Q: How can a nanobody grip a surface that mixes greasy helical side chains, acidic groups and an exposed strand edge?

A: It has to cover the nonpolar patches while finding partners for the polar groups it buries. Here that surface belongs to a PaaI family thioesterase from Bacillaceae. All structures and binding effects discussed are computed, not measured.

Q: The target sequence is MEMILSDTNTNTFGVTQGGAIYSLADVAIGYRILDQLKEKQKVFTLEMKMNFIKKGKGAKLAAKTELFHWGRQTVVIQCQILDENVEIVAHSLGTFYIVDDERIDS
The starting nanobody, our first parent sequence, is QVQLQESGGGLVQAGGSLRLSCAASGTSFSILRMGWYRQAPGKERELVASITIFGSTKYADSVKGRFTISRDNAKNTVYLQMNSLKPEDTAVYYCAVGIVRRGRGRVYYAYWGQGTQVTVSS

Numbering is sequential along each chain, with no antibody scheme, and mutations are always the binder's. In CDR2, F54 touches target M3, L5, N9, F13, L24 and V27. Before I order F54Y, does it hurt binding?

A: No, the prediction is essentially neutral, and the parent stays. Tyrosine keeps only target M3 and V27, suggesting that the other contacts contribute little.

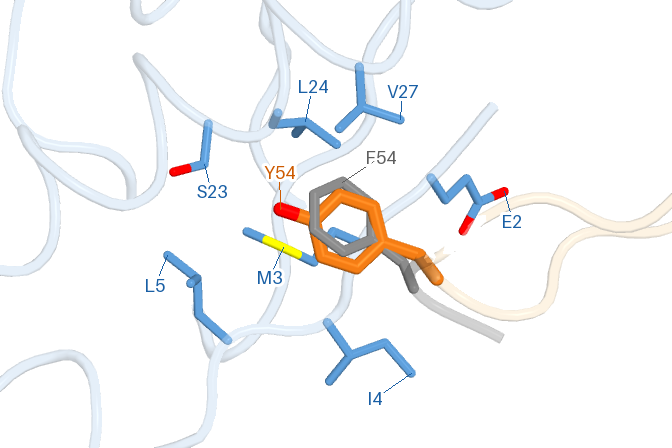
F54Y near target M3, L24 and V27, with the old side chain gray, the new one orange and target residues blue. In every panel, a dashed line is a polar contact in that particular model; the text follows the consensus of the predictions, so the two can differ.

Q: In CDR3, Y108 lies against target G30, I33 and F96, hydrogen-bonds to D26 and pairs backbones with V43. Is Y108E better or worse?

A: Worse, by prediction, with no reliable placement. Glutamate probably suits neither the nonpolar patch nor the acidic target D26.

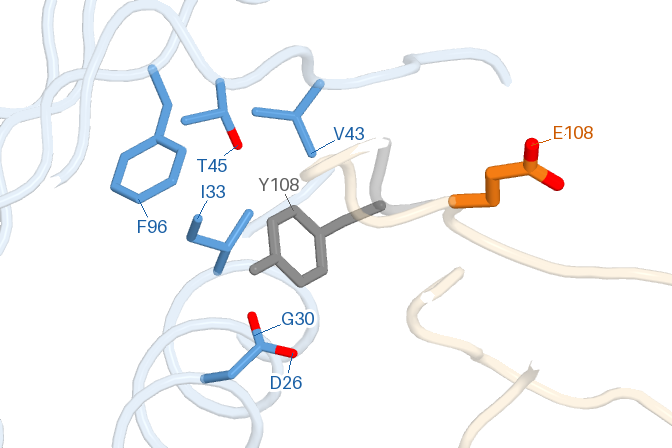
Y108E with target D26, I33 and F96.

Q: Imagine I53Y/Y108R, replacing that tyrosine and a CDR2 contact with target V27. How would affinity compare?

A: Predicted affinity is lower, and the binding mode is uncertain. Arginine could complement target D26 yet cover the patch poorly, though either mutation may be responsible.

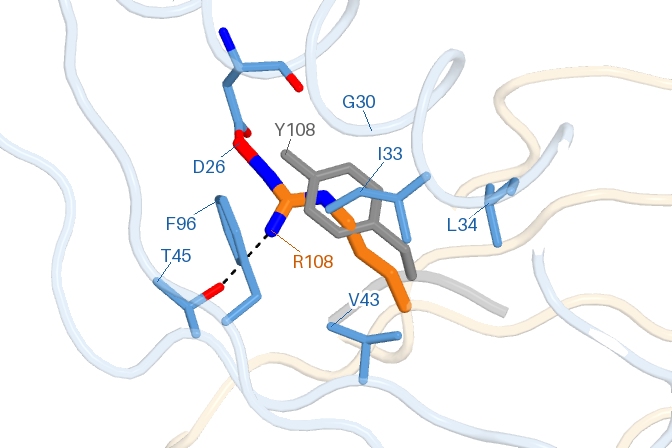
Y108R with target D26, G30 and F96.

Q: T52 touches target M3 and Y31, close to F54's nonpolar contacts. Does T52P/F54M hurt?

A: No, it is predicted to help greatly and becomes the parent sequence. P52 rests against target Y31, while M54 touches V27 and hydrogen-bonds to Y31 through its backbone. Proline may brace the loop while methionine adapts to the surface, but their contributions cannot be separated.

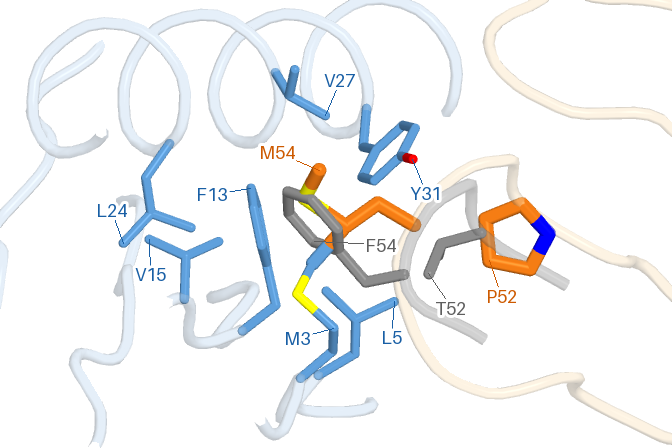
T52P/F54M with target M3, V27 and Y31.

Q: A110 in CDR3 only grazes target L37. Is A110R better or worse?

A: Far worse in the model, with no dependable pose. A long cation may not fit beside that leucine.

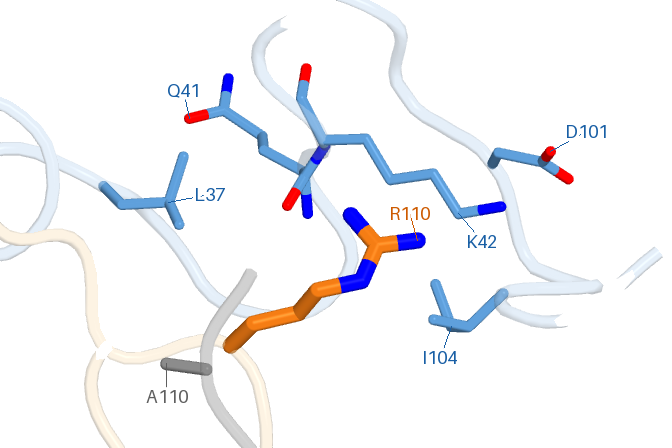
A110R laid onto the parent's pose, near target L37 and K42.

Q: L32 in CDR1 nestles against target G30, Y31 and L34, while R101 in CDR3 has no lasting contact. How would L32F/R101K compare?

A: Computed affinity is much lower, and the placement is unresolved. A rigid ring might crowd the helix, although R101K could also matter.

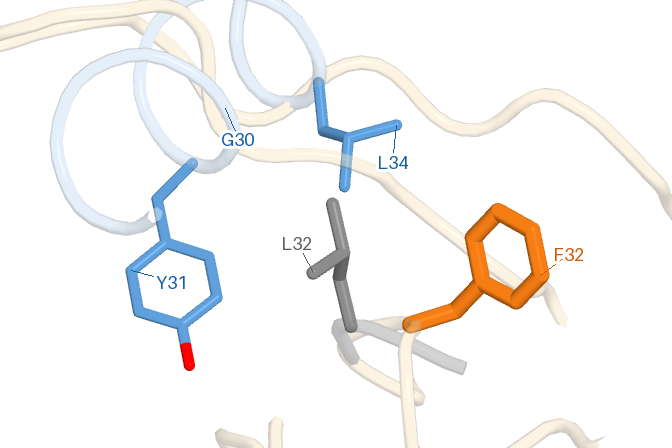
L32F laid onto the parent's pose, beside target G30, Y31 and L34.

Q: M54 touches target V27 and Y31. R106 in CDR3 forms a salt bridge with target D26 and backbone hydrogen bonds with T45. Does M54G/R106F hurt?

A: Yes, predicted binding suffers badly, and no convincing complex emerges. Glycine may loosen CDR2, or phenylalanine may sit poorly beside the carboxylate.

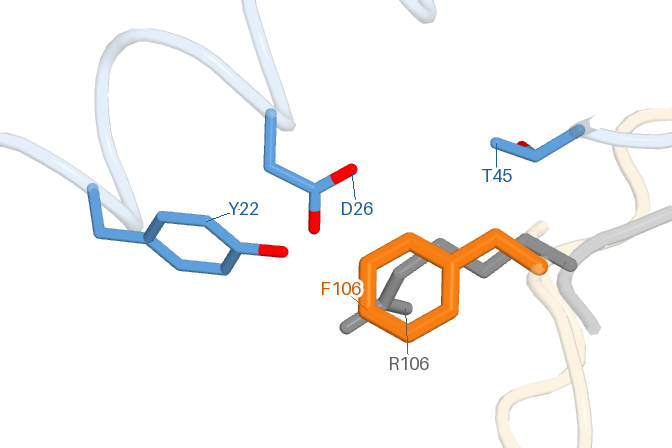
R106F with target Y22, D26 and T45.

Q: S56 in CDR2 skims target M3, and Y109 in CDR3 leans on target K42 and I104. Better or worse with S56H/Y109L?

A: Much worse, the model says. The binder shifts, H56 brushes target Y22 and T45, and L109 has no stable partner. Losing the ring against the lysine is one possible cause.

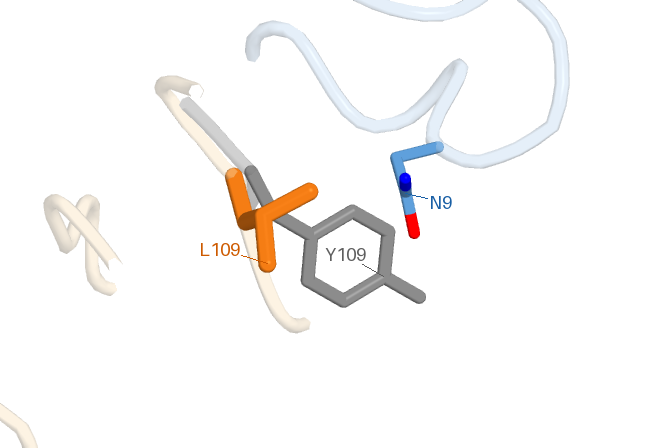
Y109L near target N9, with the old binder laid onto the new pose.

Q: Imagine only Y108F, removing the hydroxyl that bonds to target D26. How does affinity compare?

A: It is predicted to fall. Phenylalanine contacts target G30, I33 and F96 and keeps the backbone pairing with V43, so the missing hydrogen bond is the likely cost.

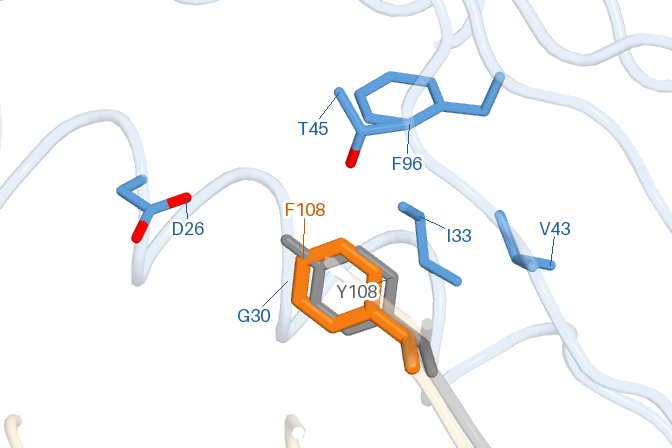
Y108F with target D26, I33, V43 and F96.

Q: R106S would shorten the arginine that reaches target D26 and sits along T45. Does it hurt?

A: No, it actually improves predicted binding, and this mutant becomes the parent sequence. The salt bridge goes, but the backbone bonds to target T45 remain. With binder R102 already pairing with target D26, another long cation may cost more in ordering and desolvation than it returns.

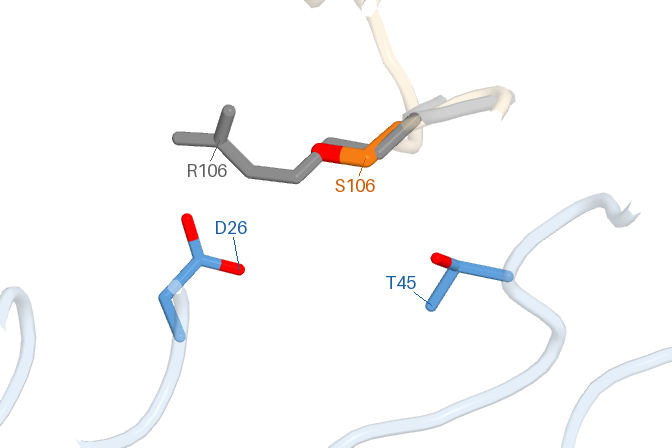
R106S with target D26 and T45.

Q: Y109 rests on target K42. Is Y109F better or worse?

A: The prediction is worse. Phenylalanine still touches that lysine, so the contacts do not explain the loss.

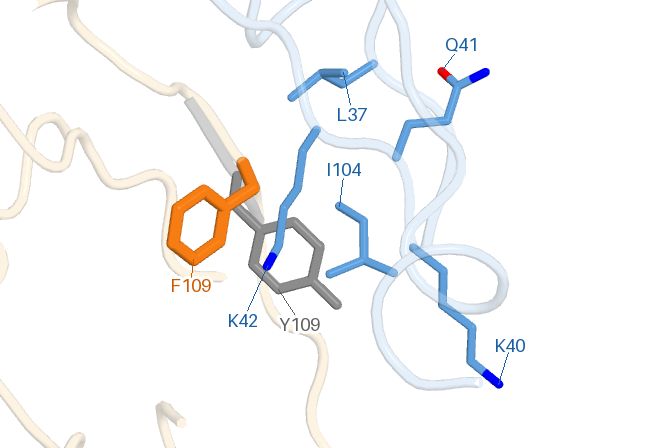
Y109F with target Q41, K42 and I104.

Q: G105 in CDR3 lightly touches target T45. How would G105P/Y109P, which also removes the ring on K42, compare?

A: Expected affinity is far lower, with no trustworthy pose. Prolines restrict the backbone and lack an amide hydrogen, which could disrupt the loop's pairing with the target strand.

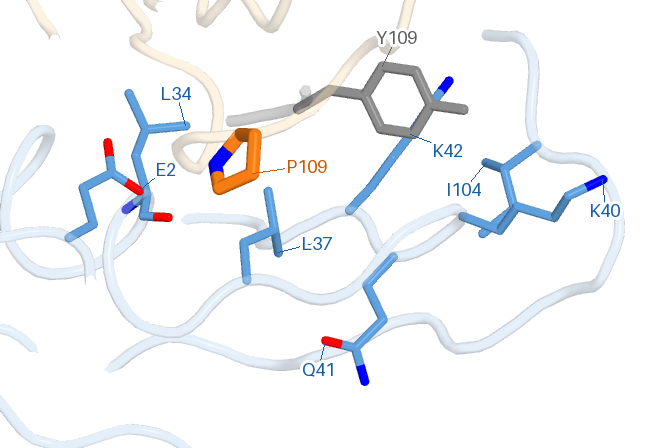
Y109P laid onto the parent's pose, near target L37 and K42.

Q: R33 in CDR1 touches target Y31 and L34, bonds to L34's backbone and forms a salt bridge with D35. Does R33W/Y109H, changing the K42 contact too, hurt?

A: Yes, severely, in the prediction. W33 keeps the packing but neither polar interaction, and H109 still meets target K42. Binder Y108 gains target L34, while binder M54 loses its bond to Y31. The lost charge pair is a plausible contributor.

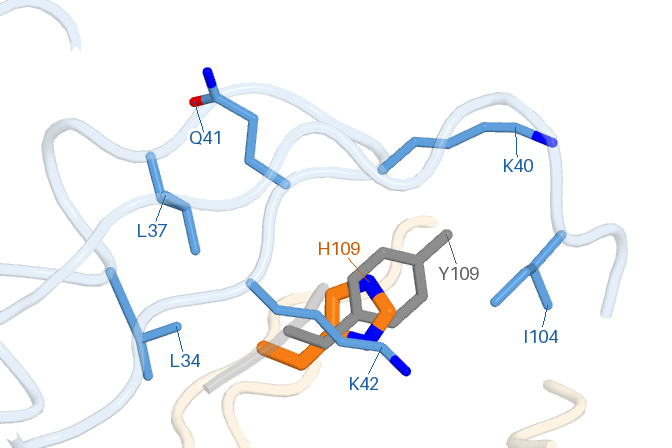
Y109H with target L37, K42 and I104.

Q: Y108L/Y109F alters the tyrosines at target D26 and K42 together. Better or worse?

A: Far worse as modelled, and the pose is unsettled. Leucine cannot hydrogen-bond to target D26, which probably compounds the penalty seen for Y109F alone.

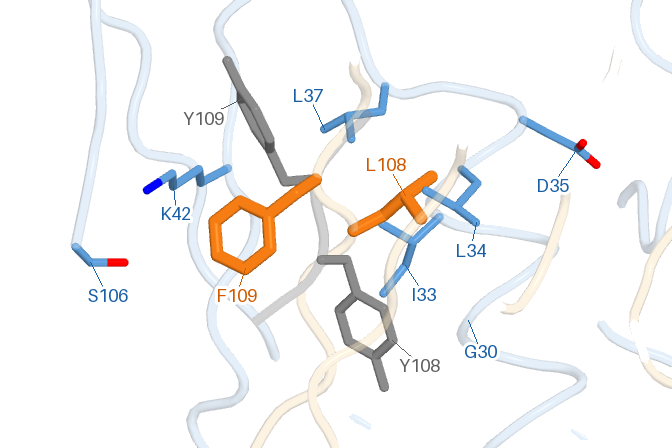
Y108L/Y109F laid onto the parent's pose, near target G30, I33 and K42.

Q: K58 in CDR2 grazes target L5 and N11, and R102 in CDR3 pairs with target D26. How would K58R/R102K compare?

A: Predicted affinity is lower. Yet R58 gains a salt bridge to target D35 and K102 retains the one to D26, so the contacts offer no clear explanation.

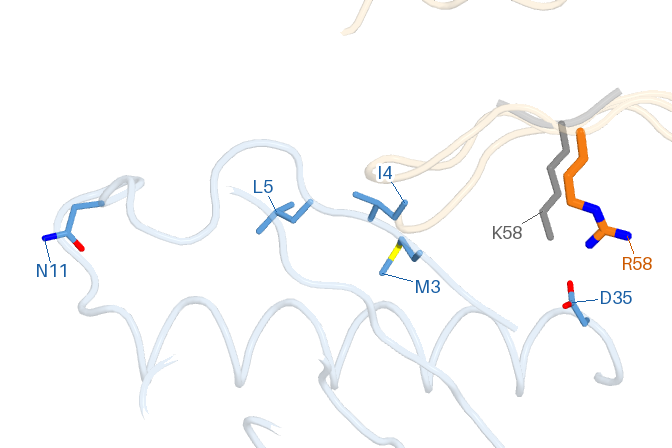
K58R with target L5, N11 and D35.

Q: R33 engages target Y31, L34 and D35, while S106 holds T45 by its backbone. Does R33K/S106R hurt?

A: Yes, computed binding suffers. K33 keeps the salt bridge but loses target Y31 and the bond to L34's backbone. R106 regains target D26, and framework R45 pairs with target E39. The decline fits the earlier preference for serine, though lysine may share the blame.

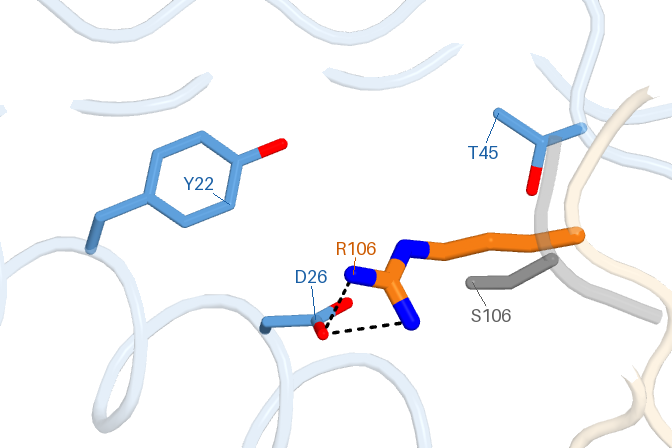
S106R with target Y22, D26 and T45.

Q: G105D/Y108N replaces the glycine by target T45 and the tyrosine spanning D26 and F96. Better or worse?

A: Much worse by prediction, without a credible placement. Asparagine is probably too small to do tyrosine's job, and aspartate adds negative charge to a loop facing target D26.

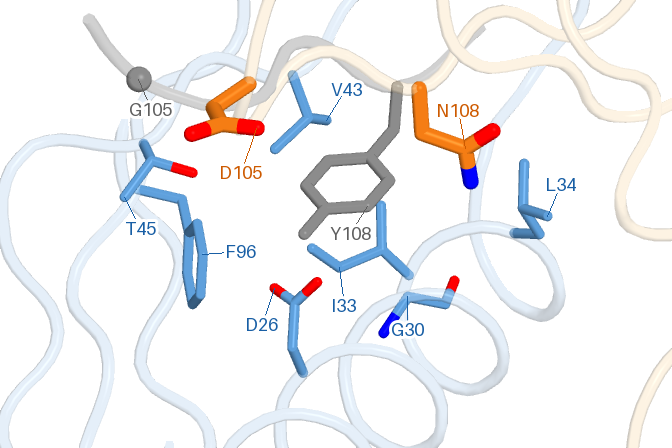
G105D/Y108N laid onto the parent's pose, near target D26, T45 and F96.

Q: Neither V100 nor Y111 in CDR3 keeps a steady hold on the target. How would V100L/Y111L compare?

A: Predicted affinity is higher, and both mutations are kept. L100 just brushes target D26 and L111 remains out of contact. That hardly explains the gain, which might come from loop shape.

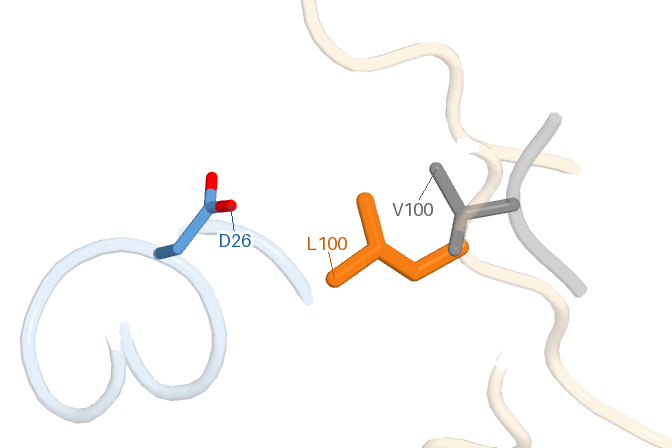
V100L with target D26.

Q: Which design comes out best overall?

A: The one carrying T52P/F54M/V100L/R106S/Y111L, predicted to bind far better than the start, with a confidently modelled interface.

Its sequence is QVQLQESGGGLVQAGGSLRLSCAASGTSFSILRMGWYRQAPGKERELVASIPIMGSTKYADSVKGRFTISRDNAKNTVYLQMNSLKPEDTAVYYCAVGILRRGRGSVYYALWGQGTQVTVSS

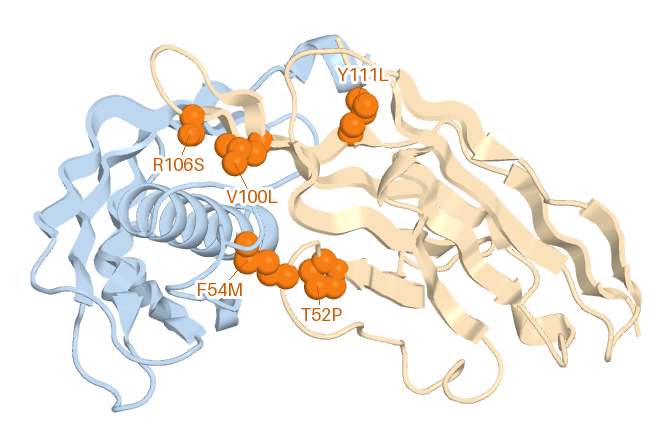
The final complex, with the target pale blue, the binder pale orange and side chains that differ from the start as orange spheres.

Q: What does this target want from a binder?

A: The predictions favor tyrosine at binder 108, with its ring on target G30, I33 and F96 and its hydroxyl at D26. The surrounding CDR3 backbone pairs with target V43 and T45. Tyrosine is also preferred at 109, against target K42, and serine over arginine at 106, where it hydrogen-bonds to target D26 in the final model.

Along the helix, the best design uses L32 for packing, R33 for target L34 and D35, and R102 for target D26. Its P52/M54 pair engages target Y31, with the methionine now reaching M1 and M3. Leucines at 100 and 111 are favored together.

The predictions argue against replacing either contact tyrosine, putting arginine at 110 or introducing prolines at 105 and 109 together. They also discourage chasing salt bridges, since the mutants that gain them here are expected to bind worse.